Side-chain changes in a nanobody modelled against 16S rRNA aminocarboxypropyltransferase

Target sequence: MKLQVLMFYQDDPKKCTAAKMVKFGLAQSIKKIGTKGLVLDPFSKNTLMSKDKSLINSIVGIDCSWNLADQAFSKKFNGIKRKLPPLLAGNPVNYAKLNKLTTVEALAASLFILGQKEQGLELLEKFKWGHTFYELNQNLFDEYLKLENEEQIELILKDYGLL

Starting nanobody (VHH) sequence: QVQLVESGGGLVQAEGSLRLSCLVSGDNFENWALGWYRQAPGKQREFVARIVGDRFRAYADSVRGRFTISKDNSKKTLYLQMGSLQPEDTAVYYCRLILPDSYWGQGTQVTVSS

Computed backbone of the complex, before any changes:
Amino acid sequence: MKLQVLMFYQDDPKKCTAAKMVKFGLAQSIKKIGTKGLVLDPFSKNTLMSKDKSLINSIVGIDCSWNLADQAFSKKFNGIKRKLPPLLAGNPVNYAKLNKLTTVEALAASLFILGQKEQGLELLEKFKWGHTFYELNQNLFDEYLKLENEEQIELILKDYGLL
Amino acid sequence: QVQLVESGGGLVQAEGSLRLSCLVSGDNFENWALGWYRQAPGKQREFVARIVGDRFRAYADSVRGRFTISKDNSKKTLYLQMGSLQPEDTAVYYCRLILPDSYWGQGTQVTVSS
């Protein structure tokens, strides 16, 4: 699966995880999103499901500072917009917090949900905490691989104590 | 440095119950990801249960419905309540801090007799 990042240029791009992934050859920097690009949009009403794999040819992370997120996602992009189902962060800034994922975690999670486990683990291997992100969420990924509709998410969250 | 000290292991009859405890040193215990693992003779160490913060709990399929993970933040203690024990549950049980860093306890032996 092709990984792409759309970066809104910030004062210091060397500190963002998206820029580091491009430097390491893990993702391609892009300026425009194709019509078959999966856009990871936390404001989308549609949750990513494994069946979406047939609709896409790439996964696109939009990287911006938190204070620019509303502006970044208010733009009309091409592509298929999805949000991730709830997941626990493994990164050192927000470890164990729900839905506080880095761009790397979001891209890896998308790969796991789309059935691309080997690629997701290879991406996470570049980060000391990456294996722990997978381990923390392994039971949730097993559930999310089986999702057919939005209503199942609430049942899963209740079963795991998240509701 | 984090220290984890398990207790509560022992010999129990099949269908019996046992509660394991793990005392954890550290200031941010309530926000940590913690778990129980086990290793039976001649087998690989396997996941048993996980608790993350105050709410998220997950179990291995083999123990779901029989085991309950919990904690007491004021005592900085992780628990594993084990019910309906079977001989197959015989193992050394390990307490683990998963996040922010990985630390293992020394383990406590649980033996289930038929």
């Amino acid at each position: 699966m092709k990984l792409q990042v759309l970066m809104f240029y910030q004062d210091d791009p060397k500190k963002c995880t998206a820029a580091k992934m491009v430097k390491f050859g893990l993702a391609q920097s892009i300026k425009k999103i194709g019509t078959k690009g999966l856009v990871l949009d936390p404001f989308s009403k549609n949750t990513l499901m494994s069946k979406d794999k047939s609709l896409i040819n790439s996964i696109v992370g939009i990287d911006c500072s938190w204070n620019l997120a509303d502006q970044a996602f208010s733009k009309k992009f091409n592509g298929i917009k999805r949000k991730l189902p709830p997941l626990l962060a493994g990164n050192p800034v927000n470890y164990a917090k729900l839905n506080k994922l880095t761009t790397v975690e979001a891209l890896a999670a998308s790969l796991f949900i789309l059935g691309q486990k080997e690629q997701g683990l290879e991406l996470l291997e570049k980060f000391k905490w990456g294996h722990t992100f997978y381990e923390l969420n392994q039971n949730l990924f097993d559930e999310y691989l089986k999702l057919e509709n939005e209503e199942q998410i609430e049942l899963i969250l209740k079963d795991y104590g998240l509701l | 440095q984090v220290q984890l000290v398990e207790s509560g292991g022992g010999l129990v009859q099949a269908e019996g119950s046992l509660r394991l405890s793990c005392l954890v040193s550290g200031d941010n215990f309530e926000n940590w990801a913690l778990g129980w693992y086990r290793q039976a003779p001649g087998k690989q160490r396997e996941f048993v249960a996980r608790i993350v913060g105050d709410r998220f709990r997950a179990y291995a399929d083999s123990v779901r419905g029989r085991f309950t993970i919990s904690k007491d933040n004021s005592k900085k203690t992780l628990y594993l309540q084990m019910g309906s024990l079977q001989p197959e549950d015989t193992a050394v049980y390990y307490c683990r801090l998963i996040l922010p860093d990985s630390y293992w306890g020394q383990g406590t032996q649980v033996t289930v007799s038929s």

The target is a TACK-group 16S rRNA aminocarboxypropyltransferase, or possibly one domain of it. The site comprises helical residues Trp129, Thr132, Glu135, Leu136, Asn139, Leu140, Asp159 and Tyr160, and loop residues Leu88, Tyr95, Ala96, Lys128, Gly161 and Leu162. Initially, the binder's CDR1 and CDR3 meet target Tyr95, CDR2 covers a leucine-rich patch, and binder Tyr37, Arg50 and Arg96 engage target Glu135. Numbering is sequential along each chain and follows no antibody scheme.

All structures and outcomes are computed, and none is confirmed by experiment. Each variant is made from and compared with the best design so far, the incumbent.

(1) R57K+Y59W scores far below the starting design and is discarded. Binder Arg57 forms a backbone-to-backbone hydrogen bond with target Tyr160, while binder Tyr59 only grazes target Asn139. The variant has no reliable placement. Lysine could make the same backbone bond, so the bulky tryptophan is a plausible cause, but neither change is tested alone.

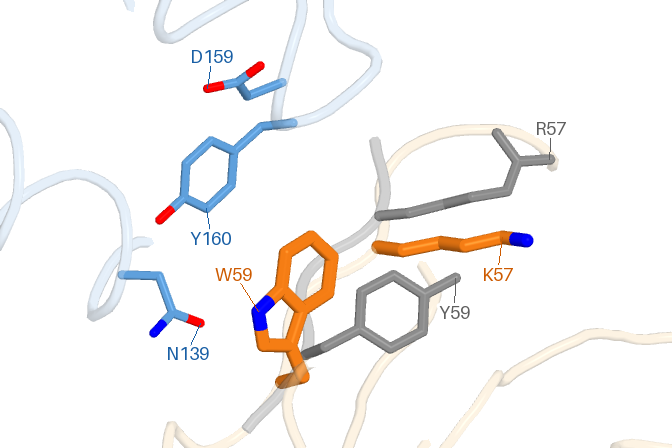
R57K+Y59W, with old side chains in gray, new ones in orange, and target Asn139, Asp159 and Tyr160 in blue. These views use one predicted model apiece and draw its polar contacts as dashes; the discussion ignores those that don't recur across predictions.

(2) With R50F+R55L, the modelled interface deteriorates sharply, and the incumbent stands. Binder Arg50 hydrogen-bonds to the target's Glu135 backbone and Asn139 and lies against its Leu136. Binder Arg55 bonds to the backbone of target Gly161 and Leu162. Neither hydrophobic replacement has side-chain donors, which may explain why no credible complex emerges, although their separate effects are unknown.

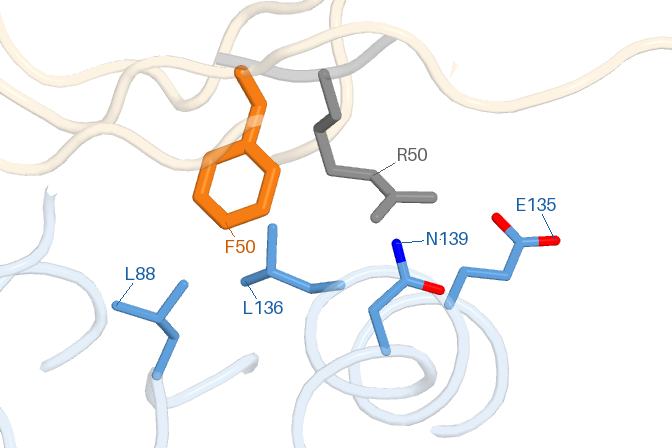
R50F beside target Leu88, Glu135, Leu136 and Asn139.

(3) N31Y is much less likely to bind, by the model, and is dropped. Binder Asn31 in CDR1 only brushes target Tyr95 and Ala96, yet tyrosine here leaves the binding geometry uncertain. These marginal contacts do not explain so large a loss.

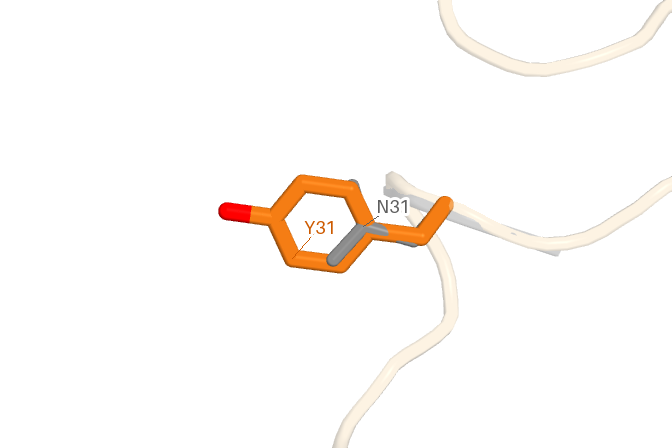
N31Y overlaid on the earlier design's pose, with no target residue near enough to draw.

(4) F56Y+L99Y scores above the starting design and becomes the incumbent. Binder Tyr56 keeps the phenylalanine's packing against target Leu88, Leu140, Tyr160 and Leu162 and adds a hydrogen bond to the target's Leu136 backbone. Binder Tyr99 rests on target Tyr95 and Thr132, as leucine does, but loses Leu136. Elsewhere, the backbones of binder Asn31 and Ala33 gain bonds to target Tyr95, and binder Phe47 meets target Asn139, while binder Arg50 and Val52 give up some packing. The gain cannot be assigned to either change.

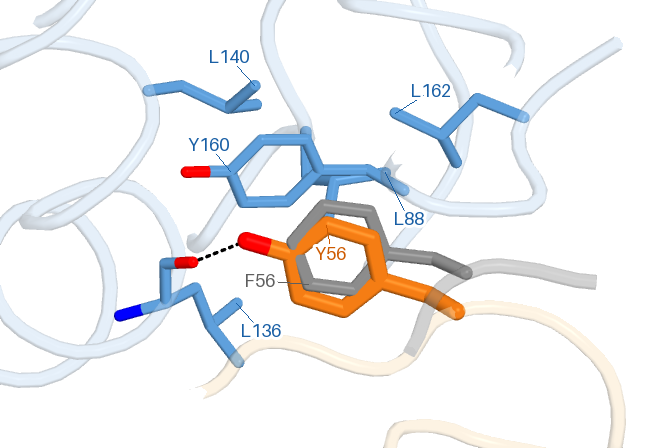
F56Y among target Leu88, Leu136, Leu140, Tyr160 and Leu162.

(5) A58T is predicted to weaken binding greatly and is not kept. Binder Ala58 in CDR2 sits against target Asn139 and Tyr160, and the threonine variant cannot be positioned with confidence. A space that suits a methyl group is probably too tight for a branched side chain.

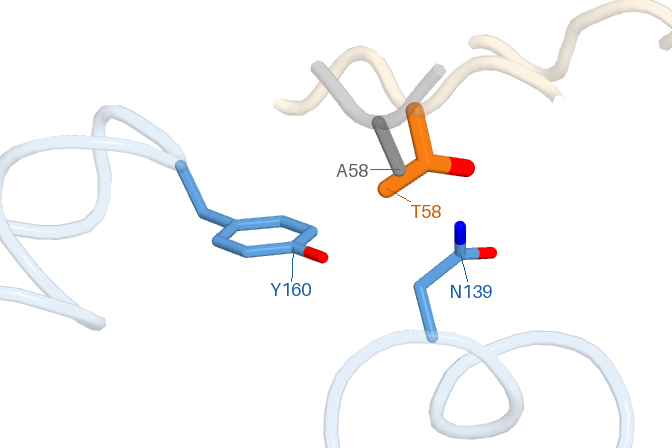
A58T next to target Asn139 and Tyr160.

(6) N28G+Y56F improves the modelled interface, and both changes carry forward. Binder Asn28 has already lost its initial bond to target Tyr95, and glycine likewise makes no persistent contact. The restored binder Phe56 keeps the ring's packing without the bond to target Leu136, suggesting that the hydroxyl is dispensable. Glycine may relax CDR1, but the contacts do not account for the gain, and neither change is isolated.

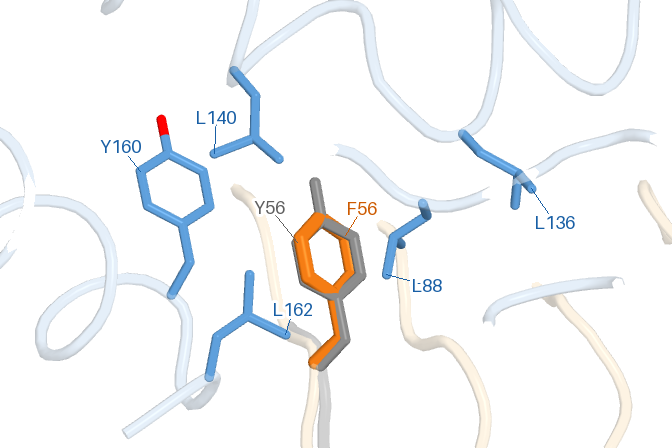
Y56F among target Leu88, Leu136, Leu140, Tyr160 and Leu162.

(7) A58N is far inferior by the score, so alanine stays. The fit of binder Ala58 against target Asn139 and Tyr160 again gives way to an ill-defined complex. Asparagine and threonine differ in shape, but both are larger and more polar than alanine, so crowding or the burial of a polar group could explain both results.

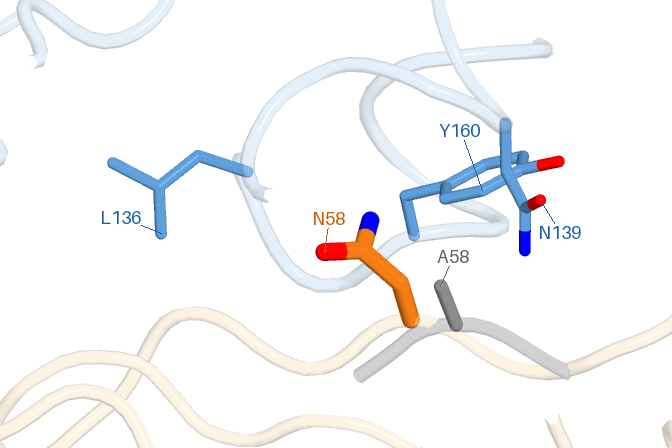
A58N with target Leu136, Asn139 and Tyr160.

(8) R55W+Y59F scores below the incumbent and is set aside. Binder Arg55 by now only skims target residues 160 to 162, whereas tryptophan lies on target Leu88 and Leu162. Binder Phe59 turns a glancing contact with target Asn139 into a bond from its own backbone, and CDR3 gains contacts with target His131 and Thr132. However, binder Phe56 loses target Leu140, and binder Arg57 loses its backbone pairing with target Tyr160. These losses may outweigh the additions.

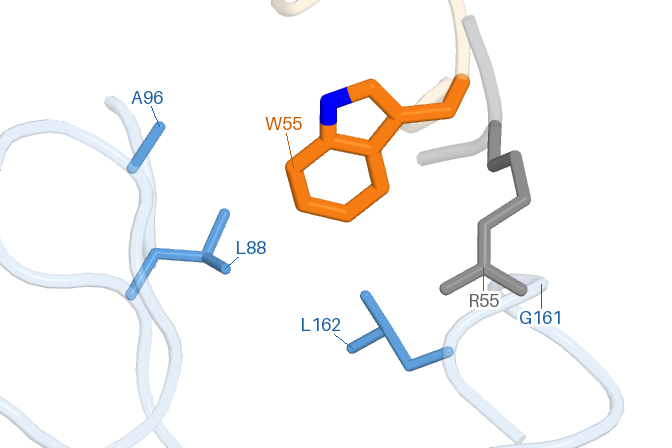
R55W near target Leu88, Ala96, Gly161 and Leu162.

(9) Under V52D+F56Q, the modelled interface deteriorates severely, and neither change is retained. In the incumbent, binder Val52 touches target Leu136 and binder Phe56 covers the leucine-rich patch. The variant finds no dependable orientation. Burying a charge and an amide on this nonpolar surface is presumably costly, though the share of each is unresolved.

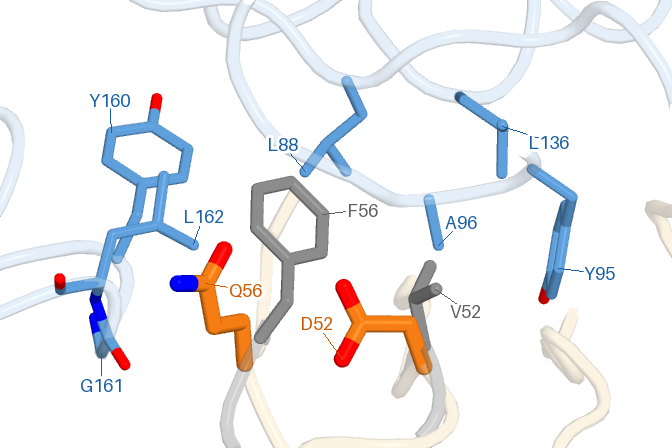
V52D+F56Q overlaid on the earlier design's pose, with target Leu88, Tyr95, Ala96, Leu136, Tyr160, Gly161 and Leu162.

(10) F56V scores far below the incumbent and is rejected. The ring of binder Phe56 spans target Leu88, Leu140, Tyr160 and Leu162, whereas valine yields no trustworthy complex. Hydrophobicity alone appears insufficient: the patch seems to need the reach and flat surface that phenylalanine and tyrosine share.

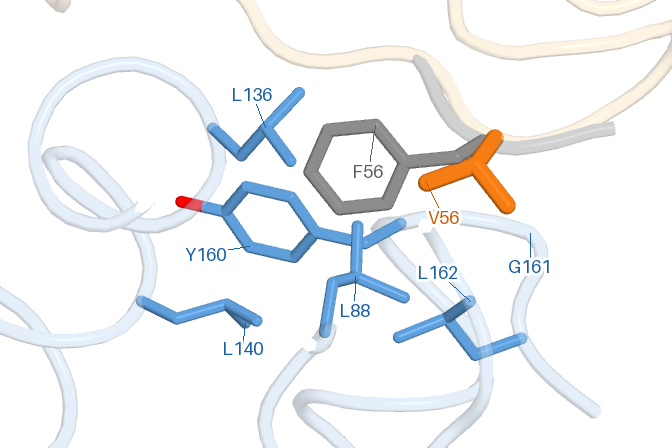
F56V overlaid on the earlier design's pose, with target Leu88, Leu136, Leu140, Tyr160, Gly161 and Leu162.

(11) R50S makes binding much less likely, by the model, and arginine remains. Binder Arg50 lies along target Glu135 and links that residue's backbone to target Asn139 through hydrogen bonds. With serine, the docking is uncertain. Serine is probably too short to bridge them, and the earlier phenylalanine lacks donors, suggesting a need for both length and hydrogen bonding.

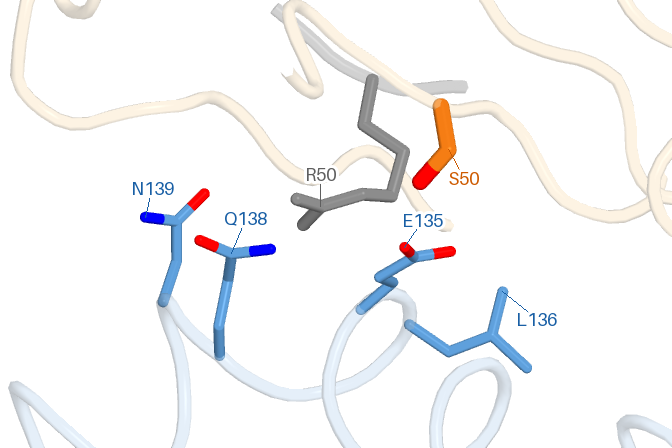
R50S facing target Glu135, Leu136, Gln138 and Asn139.

(12) W32R is inferior by the score and is not adopted. Binder Trp32 is only marginally in contact with target Tyr95 in the incumbent, and the same holds for arginine. The contacts leave the decline unexplained, although the indole might help to shape CDR1.

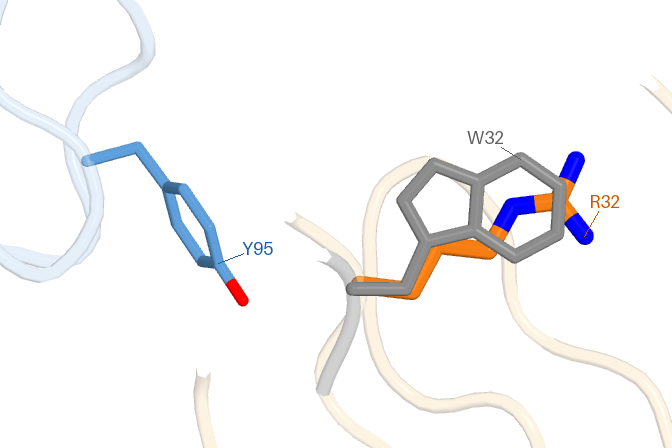
W32R beside target Tyr95.

(13) Y99T is predicted to strengthen binding and gives the new incumbent. Binder Tyr99 leans on target Tyr95 and Thr132; threonine keeps the former contact and hydrogen-bonds to the latter through its own backbone. Binder Ile98 gains a backbone bond to target Tyr95 and, along with binder Arg50, now meets target Leu136. Binder Asn31 and Val52 lose their respective contacts with those two target residues. The smaller side chain plausibly lets the CDR3 main chain settle closer to the target.

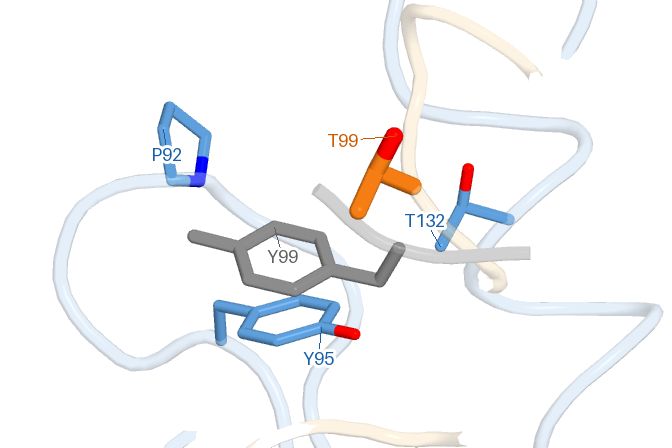
Y99T with target Pro92, Tyr95 and Thr132.

(14) I98R causes a large deterioration in the modelled interface and is discarded. Besides its backbone bond to target Tyr95, binder Ile98 nestles against target Glu135 and Leu136. Arginine might in principle pair with the glutamate, but no convincing arrangement results. A long, charged side chain probably cannot replace this compact nonpolar packing.

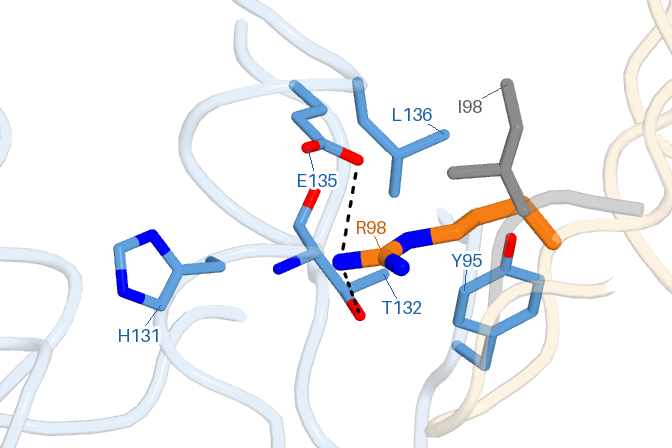
I98R near target Tyr95, His131, Thr132, Glu135 and Leu136.

(15) P100V scores about level with the incumbent, which is retained. Binder Pro100 contacts target Lys128, Trp129 and Thr132. Valine keeps the first two and forms a backbone hydrogen bond to the third, while binder Asp101 loses its salt bridge to target Lys128. The gain and losses may roughly cancel.

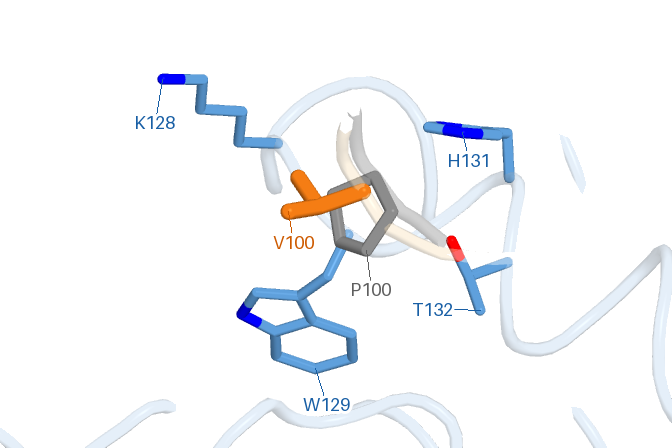
P100V alongside target Lys128, Trp129, His131 and Thr132.

The best design is variant 13, which differs from the start by N28G+L99T, scores far above it and has a confidently predicted interface.

Final sequence: QVQLVESGGGLVQAEGSLRLSCLVSGDGFENWALGWYRQAPGKQREFVARIVGDRFRAYADSVRGRFTISKDNSKKTLYLQMGSLQPEDTAVYYCRLITPDSYWGQGTQVTVSS

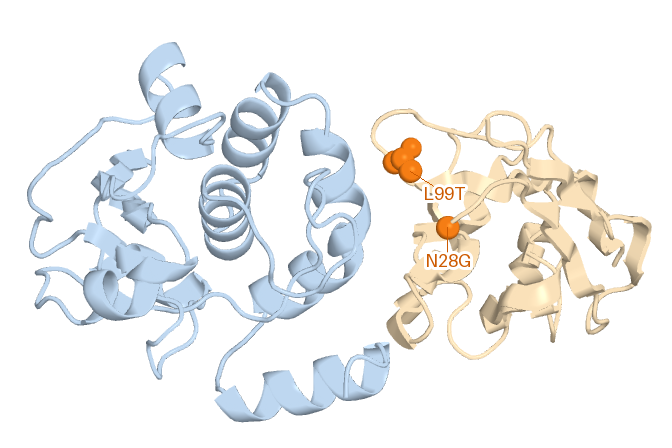
The final complex, with the target in pale blue, the binder in pale orange and side chains that differ from the start as orange spheres.

In CDR2, the predictions favor an aromatic ring at binder position 56 over the target's leucine-rich patch, a long hydrogen-bond donor at 50 reaching target Glu135 and Asn139, and a small alanine at 58, with the backbone of residue 57 paired to target Tyr160. In CDR3, they favor nonpolar isoleucine at 98 and threonine over tyrosine at 99, with backbone bonds to target Tyr95 and Thr132, while position 100 accepts proline or valine. Salt bridges from binder Arg64, Arg96 and Asp101 to target Asp159, Glu135 and Lys128, respectively, complete the modelled interface, though these residues are never varied. The predictions disfavor enlarging binder position 58, shortening 50 or 56, and placing charges against target Leu136. They also disfavor N31Y and W32R, so a sparse contact is no assurance that a position is free to change.